# Nanobody variants against ribosomal protein uS2c

The target was uS2c (rps2), a protein of the plastid small ribosomal subunit in Bigelowiella natans. The site was mostly helical, mixing aromatic and aliphatic side chains with lysines and acidic residues.

Target sequence: MNFELKNFNTIRINKNQTILIKTTNLENSSKEDTYQFILKMLKAGVHFGHKIKKWNPKMSPFIYQKLQGIHIIDIIQSYTYLKKACKLVYSKSLTDNYNTFLFVGTKKQSPIPNSIFYHASRCNSFYINNKWLSGMLTNWENTTRSINTLKYLKVYQKTNMFSKLSMKTHSIIDKKKNRLEKYFGGIQNMTSLPSTVILVGQHNEITASKECRKLGINNITILDTDCNPEFVDLFIPANDDSSSSLNLILGELQVAINIGRQKFCENLKTWKNSSSILKQI

Starting nanobody: EVQLVESGGGLVQPGGSLRLSCAASGFTFDDNYMAWYRQAPGKGRELVAAILNTDSTNYADSVKGRFTISRDNAKNTLYLQMNSLRPEDTAVYYCAREYYEWPRYKYTDHWGQGTLVTVSS

A model of the two together, with the target as the first chain:
Amino acid sequence: MNFELKNFNTIRINKNQTILIKTTNLENSSKEDTYQFILKMLKAGVHFGHKIKKWNPKMSPFIYQKLQGIHIIDIIQSYTYLKKACKLVYSKSLTDNYNTFLFVGTKKQSPIPNSIFYHASRCNSFYINNKWLSGMLTNWENTTRSINTLKYLKVYQKTNMFSKLSMKTHSIIDKKKNRLEKYFGGIQNMTSLPSTVILVGQHNEITASKECRKLGINNITILDTDCNPEFVDLFIPANDDSSSSLNLILGELQVAINIGRQKFCENLKTWKNSSSILKQI
Amino acid sequence: EVQLVESGGGLVQPGGSLRLSCAASGFTFDDNYMAWYRQAPGKGRELVAAILNTDSTNYADSVKGRFTISRDNAKNTLYLQMNSLRPEDTAVYYCAREYYEWPRYKYTDHWGQGTLVTVSS
Repeated sequence: MNFELKNFNTIRINKNQTILIKTTNLENSSKEDTYQFILKMLKAGVHFGHKIKKWNPKMSPFIYQKLQGIHIIDIIQSYTYLKKACKLVYSKSLTDNYNTFLFVGTKKQSPIPNSIFYHASRCNSFYINNKWLSGMLTNWENTTRSINTLKYLKVYQKTNMFSKLSMKTHSIIDKKKNRLEKYFGGIQNMTSLPSTVILVGQHNEITASKECRKLGINNITILDTDCNPEFVDLFIPANDDSSSSLNLILGELQVAINIGRQKFCENLKTWKNSSSILKQI
Repeated sequence: EVQLVESGGGLVQPGGSLRLSCAASGFTFDDNYMAWYRQAPGKGRELVAAILNTDSTNYADSVKGRFTISRDNAKNTLYLQMNSLRPEDTAVYYCAREYYEWPRYKYTDHWGQGTLVTVSS
């Protein structure tokens, strides 16, 4: 690759680190706004990949360099792909269908499940943050039955009939309801399949990714250096281990969804001029 | 400066087809999010279909499988192929240029004058 100084700007990561940013990737944006957001991404640690040993070679085009035993992700590509993802979710949110988005991330002992819950809740979207059960989307009839059972048990537990049951029967019903809440609570108000699924933690969510592909559902995935980009429709090369990186990326998707929903609400204002146009014909 | 001119509307029977066109000028077409909106009498505007500068498309649930958005960058023209038309598709259809200014969190849009589509026996 030929190096040309006029095509790069320099960003200092910390006292001991400096990176070059290829300016040709910043077309169609204000240079100052782009620079400030890239600094925000660097501060959040979006660019810190996994240890070199754990990488997937197919992520090679998205790796900038090696530093202190880890791969550093190309932050310009992270920015570019995040921009594309935000534009896509904005366009998908210009609708009256609140079933549009499903956030998925179930990796235990990581910030993923909490971040998924937090951001999905704040854009009126659905989530799976405990465990993806095979067939959750591809066997939607079964999923709907499980959702309906969960709703029924929640209501039943508040009835006088329930209060009269034995302690053993109480325990059995509680265990069933808690299991259903664990797996289906985040989708209990879904009435149809989503059009877009946002995934974090590809290795834990390969079944969900395959179901999206079978059903033609858009799949947006945060891919760290140990992930396979060939399984994904749209991805954001980024650190998926740190809370600050996840919250920045999911937060930008959350904001884009909310802005699109706000725009849709503005579009719902009544236009009465269509009847006057018909009268003129 | 920015101009969008729709054409191709008209009266069609249920189950029929129409192809709408939108001639665009005053901007670089391949850098823009382009969309078709519609407004039925007594209702708000709704997004029908959108196309991003990367060939990504988006459709309202009510038109999926029946409508196809496309564009021809050489002619600066946006298209909407509408098949299996229903009476509820009756509306004024607008071509729009929408630009979501991430990371500024703003949008800018321009609209055409609209073209009437009537689906009736």

All structures and binding outcomes were computed, and none was measured. Residues are numbered sequentially along each chain, without an antibody numbering scheme. Each round mutated the binder that was then the running best.

## CDR3 and CDR1

In round 1, serine in place of Glu98 and aspartate in place of Trp102 were predicted to leave the nanobody far less able to bind. Glu98 had hydrogen-bonded to target Tyr90. Trp102 had nestled among target Phe37, Tyr79, Leu82, Lys83, Cys86 and Glu252, hydrogen-bonding to the last. The variant could not be placed reliably. A small acid probably suited this largely nonpolar pocket poorly, although either mutation could have contributed.

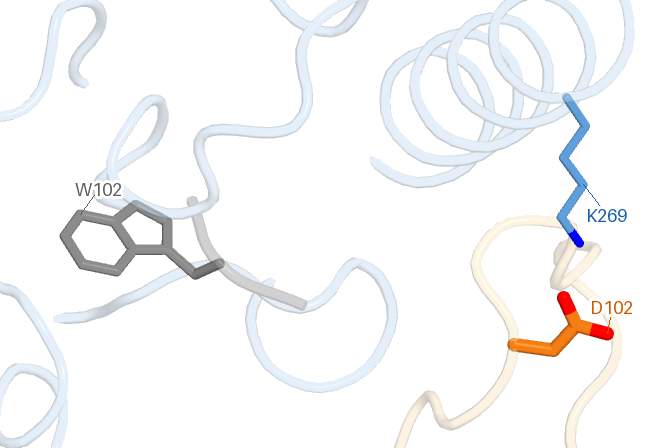
Aspartate (orange) in place of Trp102 (gray), with target Lys269 (blue) and the old binder overlaid on the new pose. The close-ups each come from a single predicted structure, whose polar contacts are dashed; the text goes by what most predictions agree on, which may be fewer bonds.

The round 2 binder, bearing asparagine in place of Asp31 and aspartate in place of Tyr105, was expected to bind about as well as the running best. Position 31 made no lasting contact in either form. Asp105 still touched target Val255 and Ile259, but traded a hydrogen bond to target Glu252 for a close approach of like charges. The contacts did not explain this tolerance, and neither mutation was kept.

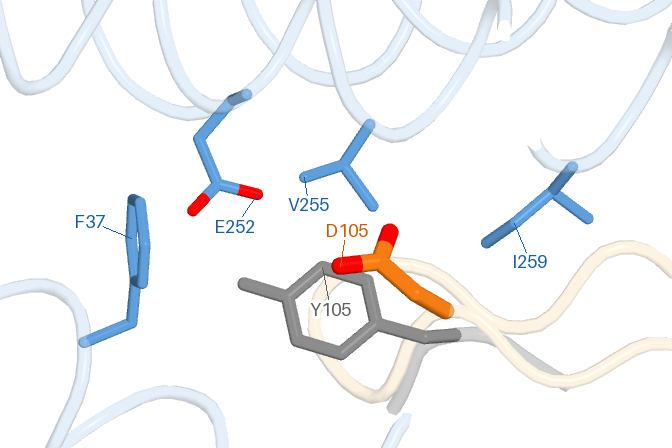
Aspartate in place of Tyr105, with target Phe37, Glu252, Val255 and Ile259.

Round 3 tested isoleucine in place of Glu98 and lysine in place of Trp102, and the computed outcome was strongly negative for binding. No dependable pose emerged. Isoleucine could not supply the hydrogen bond to target Tyr90, and flexible lysine was presumably a poor substitute for the broad indole ring.

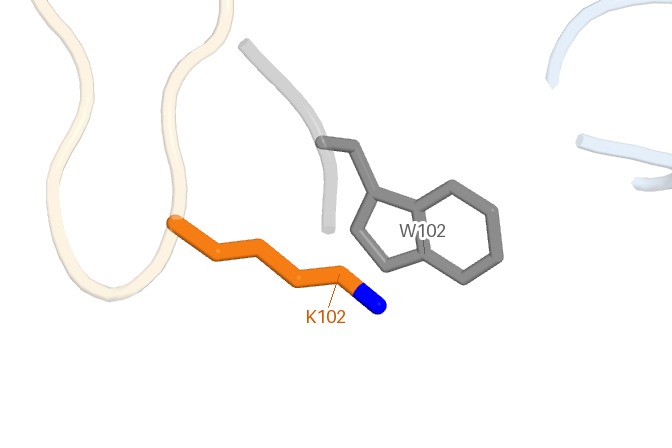
Lysine in place of Trp102, with the old binder overlaid on the new pose.

In round 4, the predicted effect of aspartate in place of Glu98 and glutamate in place of Tyr99 was an improvement in binding. Asp98 retained the hydrogen bond to target Tyr90 and added a salt bridge to target Lys263. Glu99 paired with target Lys87, which the tyrosine had only grazed. Better charge matching was a plausible cause, and both mutations were carried forward.

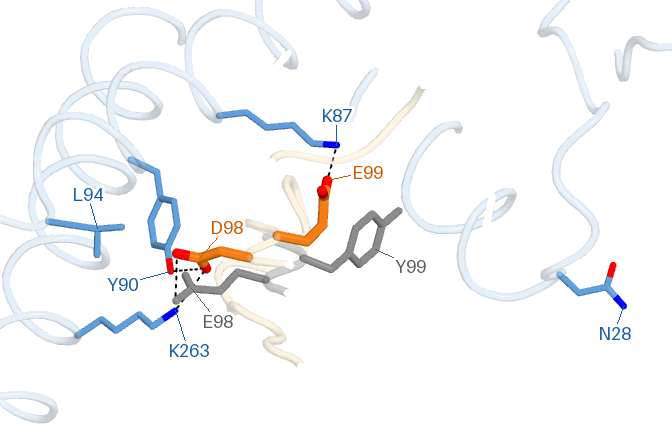
Aspartate in place of Glu98 and glutamate in place of Tyr99, with target Lys87, Tyr90 and Lys263.

In round 5, tyrosine in place of Glu99 and glutamine in place of Asp109 left the modelled nanobody much less able to bind. The two acids had formed salt bridges with target Lys87 and Lys263, respectively, and without them the pose was uncertain. Since the starting design had accommodated Tyr99, the result suggested a role for Asp109 without isolating it.

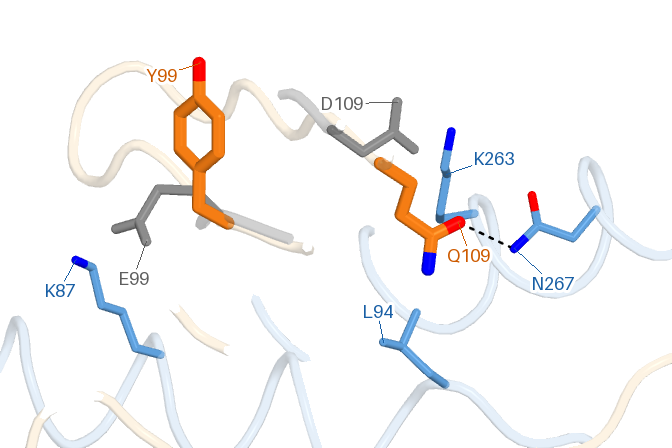
Tyrosine in place of Glu99 and glutamine in place of Asp109, with target Lys87, Lys263 and Asn267.

## CDR2 and the base of CDR3

With arginine in place of Thr54, the round 6 binder was predicted to hold the target about as well as the running best. Neither side chain made a persistent contact, consistent with a peripheral position. The pose shifted, moving binder Tyr33 from target Ser91 to Thr95. The mutation was not retained.

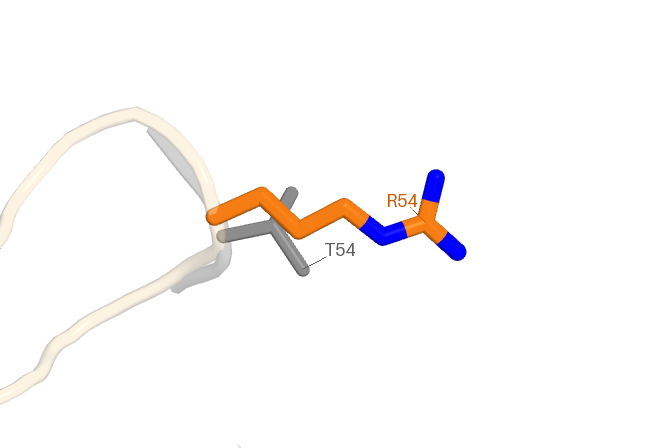
Arginine in place of Thr54, with the old binder overlaid on the new pose.

Round 7 put serine in place of Ala50, and the computed outcome was essentially flat. Neither residue engaged the target steadily. The binder shifted and lost the salt bridge from its Glu99 to target Lys87, hinting that this pairing was dispensable or offset by new packing on target Trp271. Ala50 stayed.

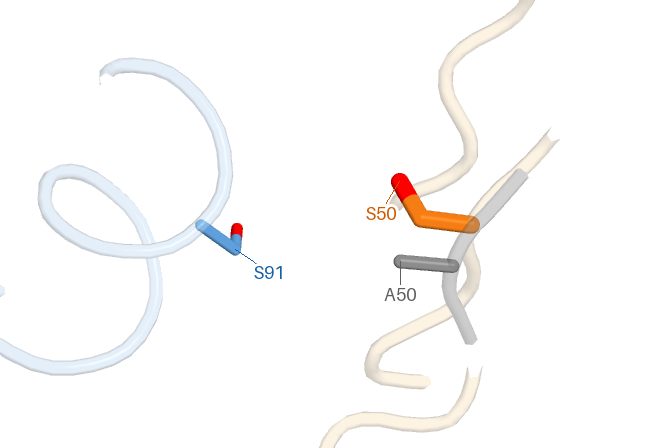
Serine in place of Ala50, with target Ser91.

In round 8, alanine in place of Asp98 and tyrosine in place of Glu99 brought a large reduction in predicted binding. The mutations removed the groups that had engaged target Tyr90, Lys263 and Lys87, and no reliable pose remained. Losing these neighbouring polar anchors together was the likely cause.

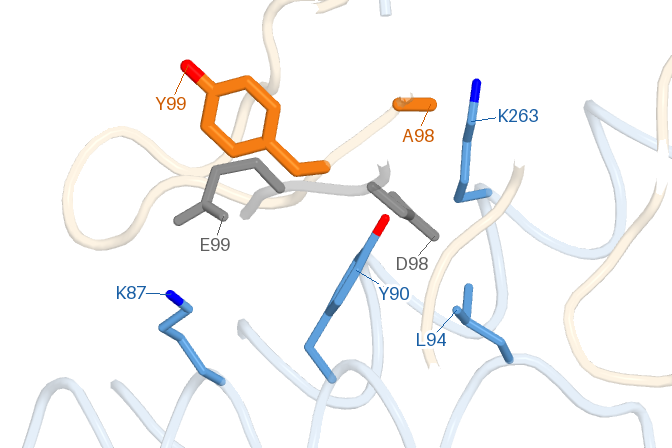
Alanine in place of Asp98 and tyrosine in place of Glu99, with target Lys87, Tyr90 and Lys263.

In round 9, aspartate in place of Thr54 was expected to leave the nanobody better able to bind. Threonine had lacked a stable contact, whereas aspartate just brushed target Lys84. So faint a contact explained little, although attraction to nearby lysines would fit both this gain and the absence of one with arginine. The variant became the running best.

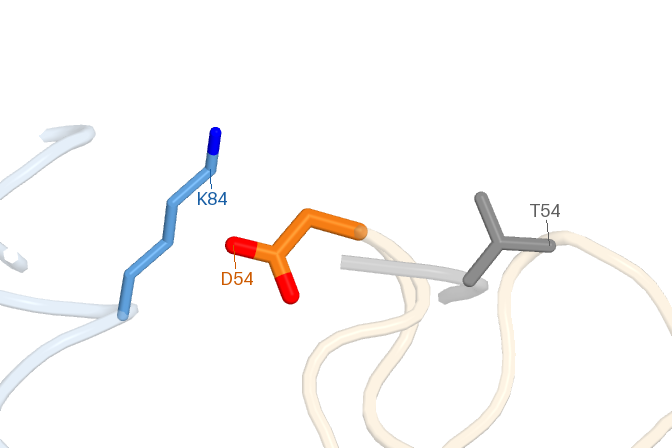
Aspartate in place of Thr54, with target Lys84 and the old binder overlaid on the new pose.

The round 10 binder, bearing glutamine in place of Asn58 and glycine in place of Asp98, was predicted to bind worse than the running best. In a shifted pose, position 58 exchanged hydrogen bonding with target Ser91 for Thr95. Gly98 lost the links to target Tyr90 and Lys263, and binder Glu99 lost its salt bridge. Glycine may also have loosened the loop, but the mutations were not tested separately.

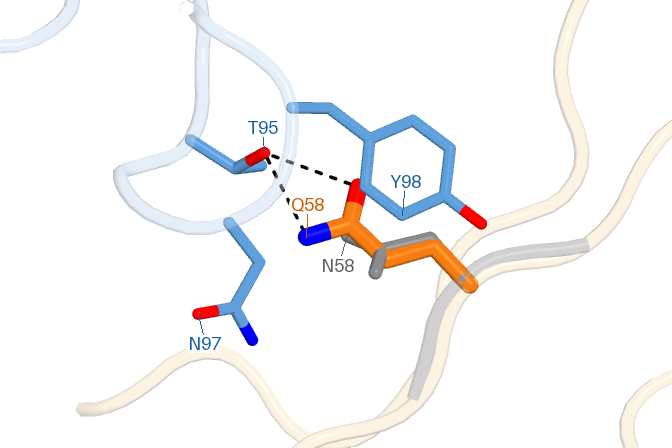
Glutamine in place of Asn58, with target Thr95, Asn97 and Tyr98 and the old binder overlaid on the new pose.

## The CDR3 tip and the surrounding loops

Round 11 combined lysine in place of Leu52 with tyrosine in place of Trp102, and the computed outcome was sharply negative. Leu52 had only skimmed target Leu88, while Trp102 had filled the pocket beside target Phe37. The variant had no trustworthy pose. The smaller ring may have fitted poorly, or the added charge may have been repelled by the target's lysines.

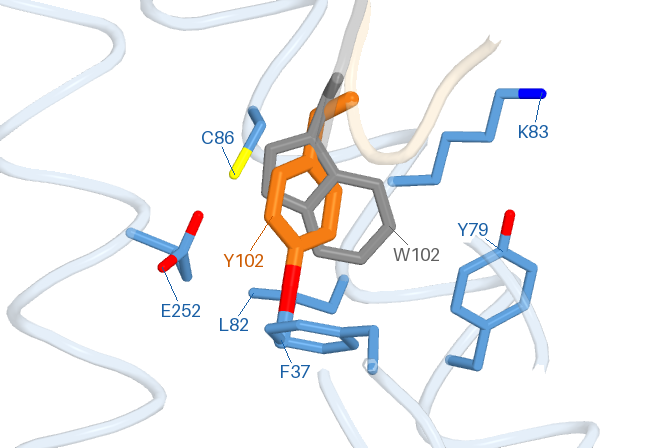
Tyrosine in place of Trp102, with target Phe37, Tyr79, Leu82, Lys83, Cys86 and Glu252.

In round 12, the modelled effect of histidine in place of Ala50, tyrosine in place of Asn58 and tyrosine in place of Pro103 was a reduction in binding. His50 gained a hydrogen bond to target Ser91, while Tyr58 gave up bonding there and lay against target Leu88. Position 103 left target Phe37 to hydrogen-bond with Ser29 and Thr34. Binder Trp102 lost its hydrogen bond to target Glu252, possibly because proline had held the tip in shape.

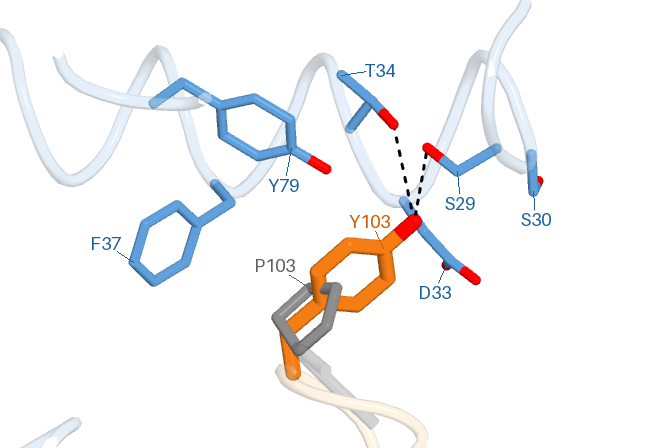
Tyrosine in place of Pro103, with target Ser29, Asp33, Thr34, Phe37 and Tyr79.

In round 13, tyrosine in place of Leu52, histidine in place of Asn58 and arginine in place of Lys106 were predicted to leave the nanobody far better able to bind. The pose shifted. Where leucine had made little contact, Tyr52 lay across target Ser91, Lys92 and Thr95 and hydrogen-bonded to Thr95. Position 58 moved from target Ser91 and Lys92 onto Thr95, while position 106 remained marginal. Fuller packing on this helix probably helped, though no single mutation could be credited. All three were carried forward.

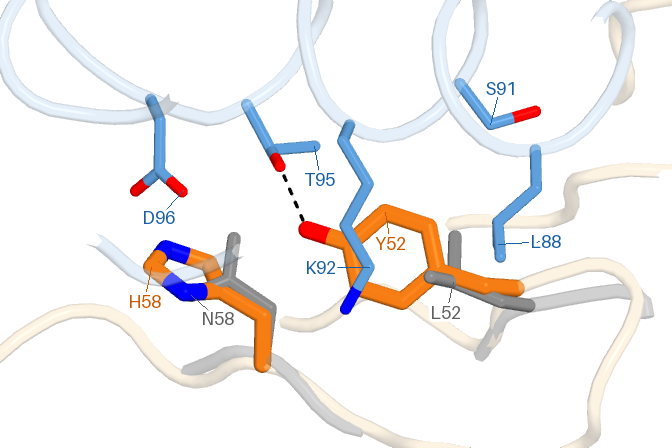
Tyrosine in place of Leu52 and histidine in place of Asn58, with target Ser91, Lys92 and Thr95 and the old binder overlaid on the new pose.

The round 14 binder, bearing glutamine in place of Asp31, glutamate in place of Trp102 and asparagine in place of Asp109, was expected to bind far worse than the running best. As the pose shifted, position 31 lost its backbone hydrogen bond to target Lys87, and Asn109 touched target Lys263 without a salt bridge. Glu102 hydrogen-bonded to target Ser29 and Tyr79, which probably could not make up for the lost pocket packing.

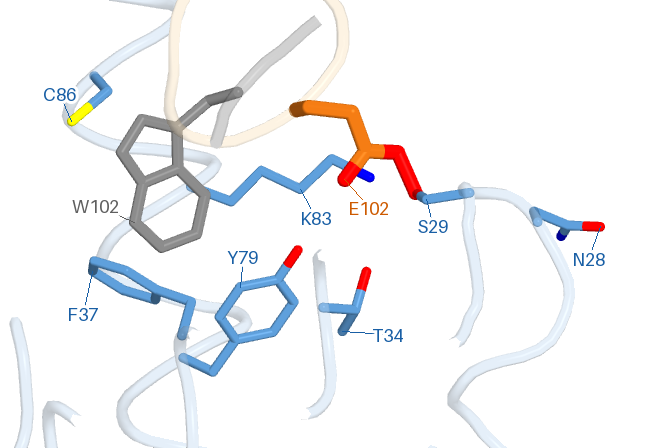
Glutamate in place of Trp102, with target Ser29, Phe37, Tyr79, Lys83 and Cys86.

## The whole interface

The best design overall came from round 13, with predicted binding far better than that of the start. It carried the mutations to Tyr52, Asp54, His58, Asp98, Glu99 and Arg106.

Final nanobody: EVQLVESGGGLVQPGGSLRLSCAASGFTFDDNYMAWYRQAPGKGRELVAAIYNDDSTHYADSVKGRFTISRDNAKNTLYLQMNSLRPEDTAVYYCARDEYEWPRYRYTDHWGQGTLVTVSS

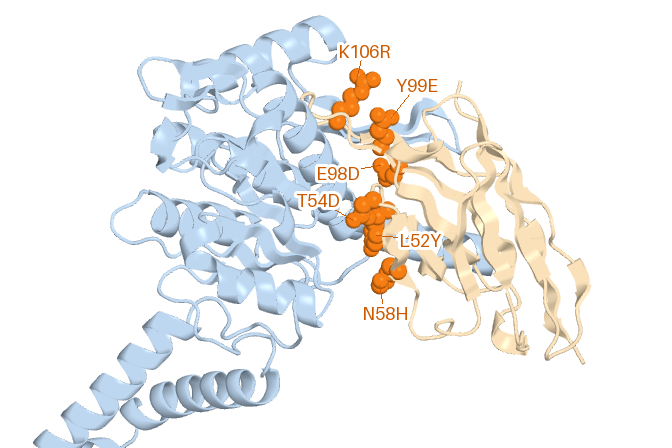
The final complex, with the target pale blue, the binder pale orange and side chains that differ from the start as orange spheres.

The predictions favored an aromatic CDR3, with binder Trp102 in the pocket lined by target Phe37, Tyr79 and Leu82, and binder Pro103 beside it. Binder Tyr100 and Tyr107 covered target Tyr90 and Ile259, and framework residues covered target Trp271, although these positions were never varied. Acids were favored at binder positions 98 and 109 facing target Lys263, at 54 near Lys84 and, less certainly, at 99 facing Lys87. In CDR2, the favored combination placed polar rings at 52 and 58 against target Thr95.

The predictions argued against replacing binder Trp102, even with tyrosine, and against removing the charge at 98 or 109. Every such variant fared worse, although each also carried another mutation.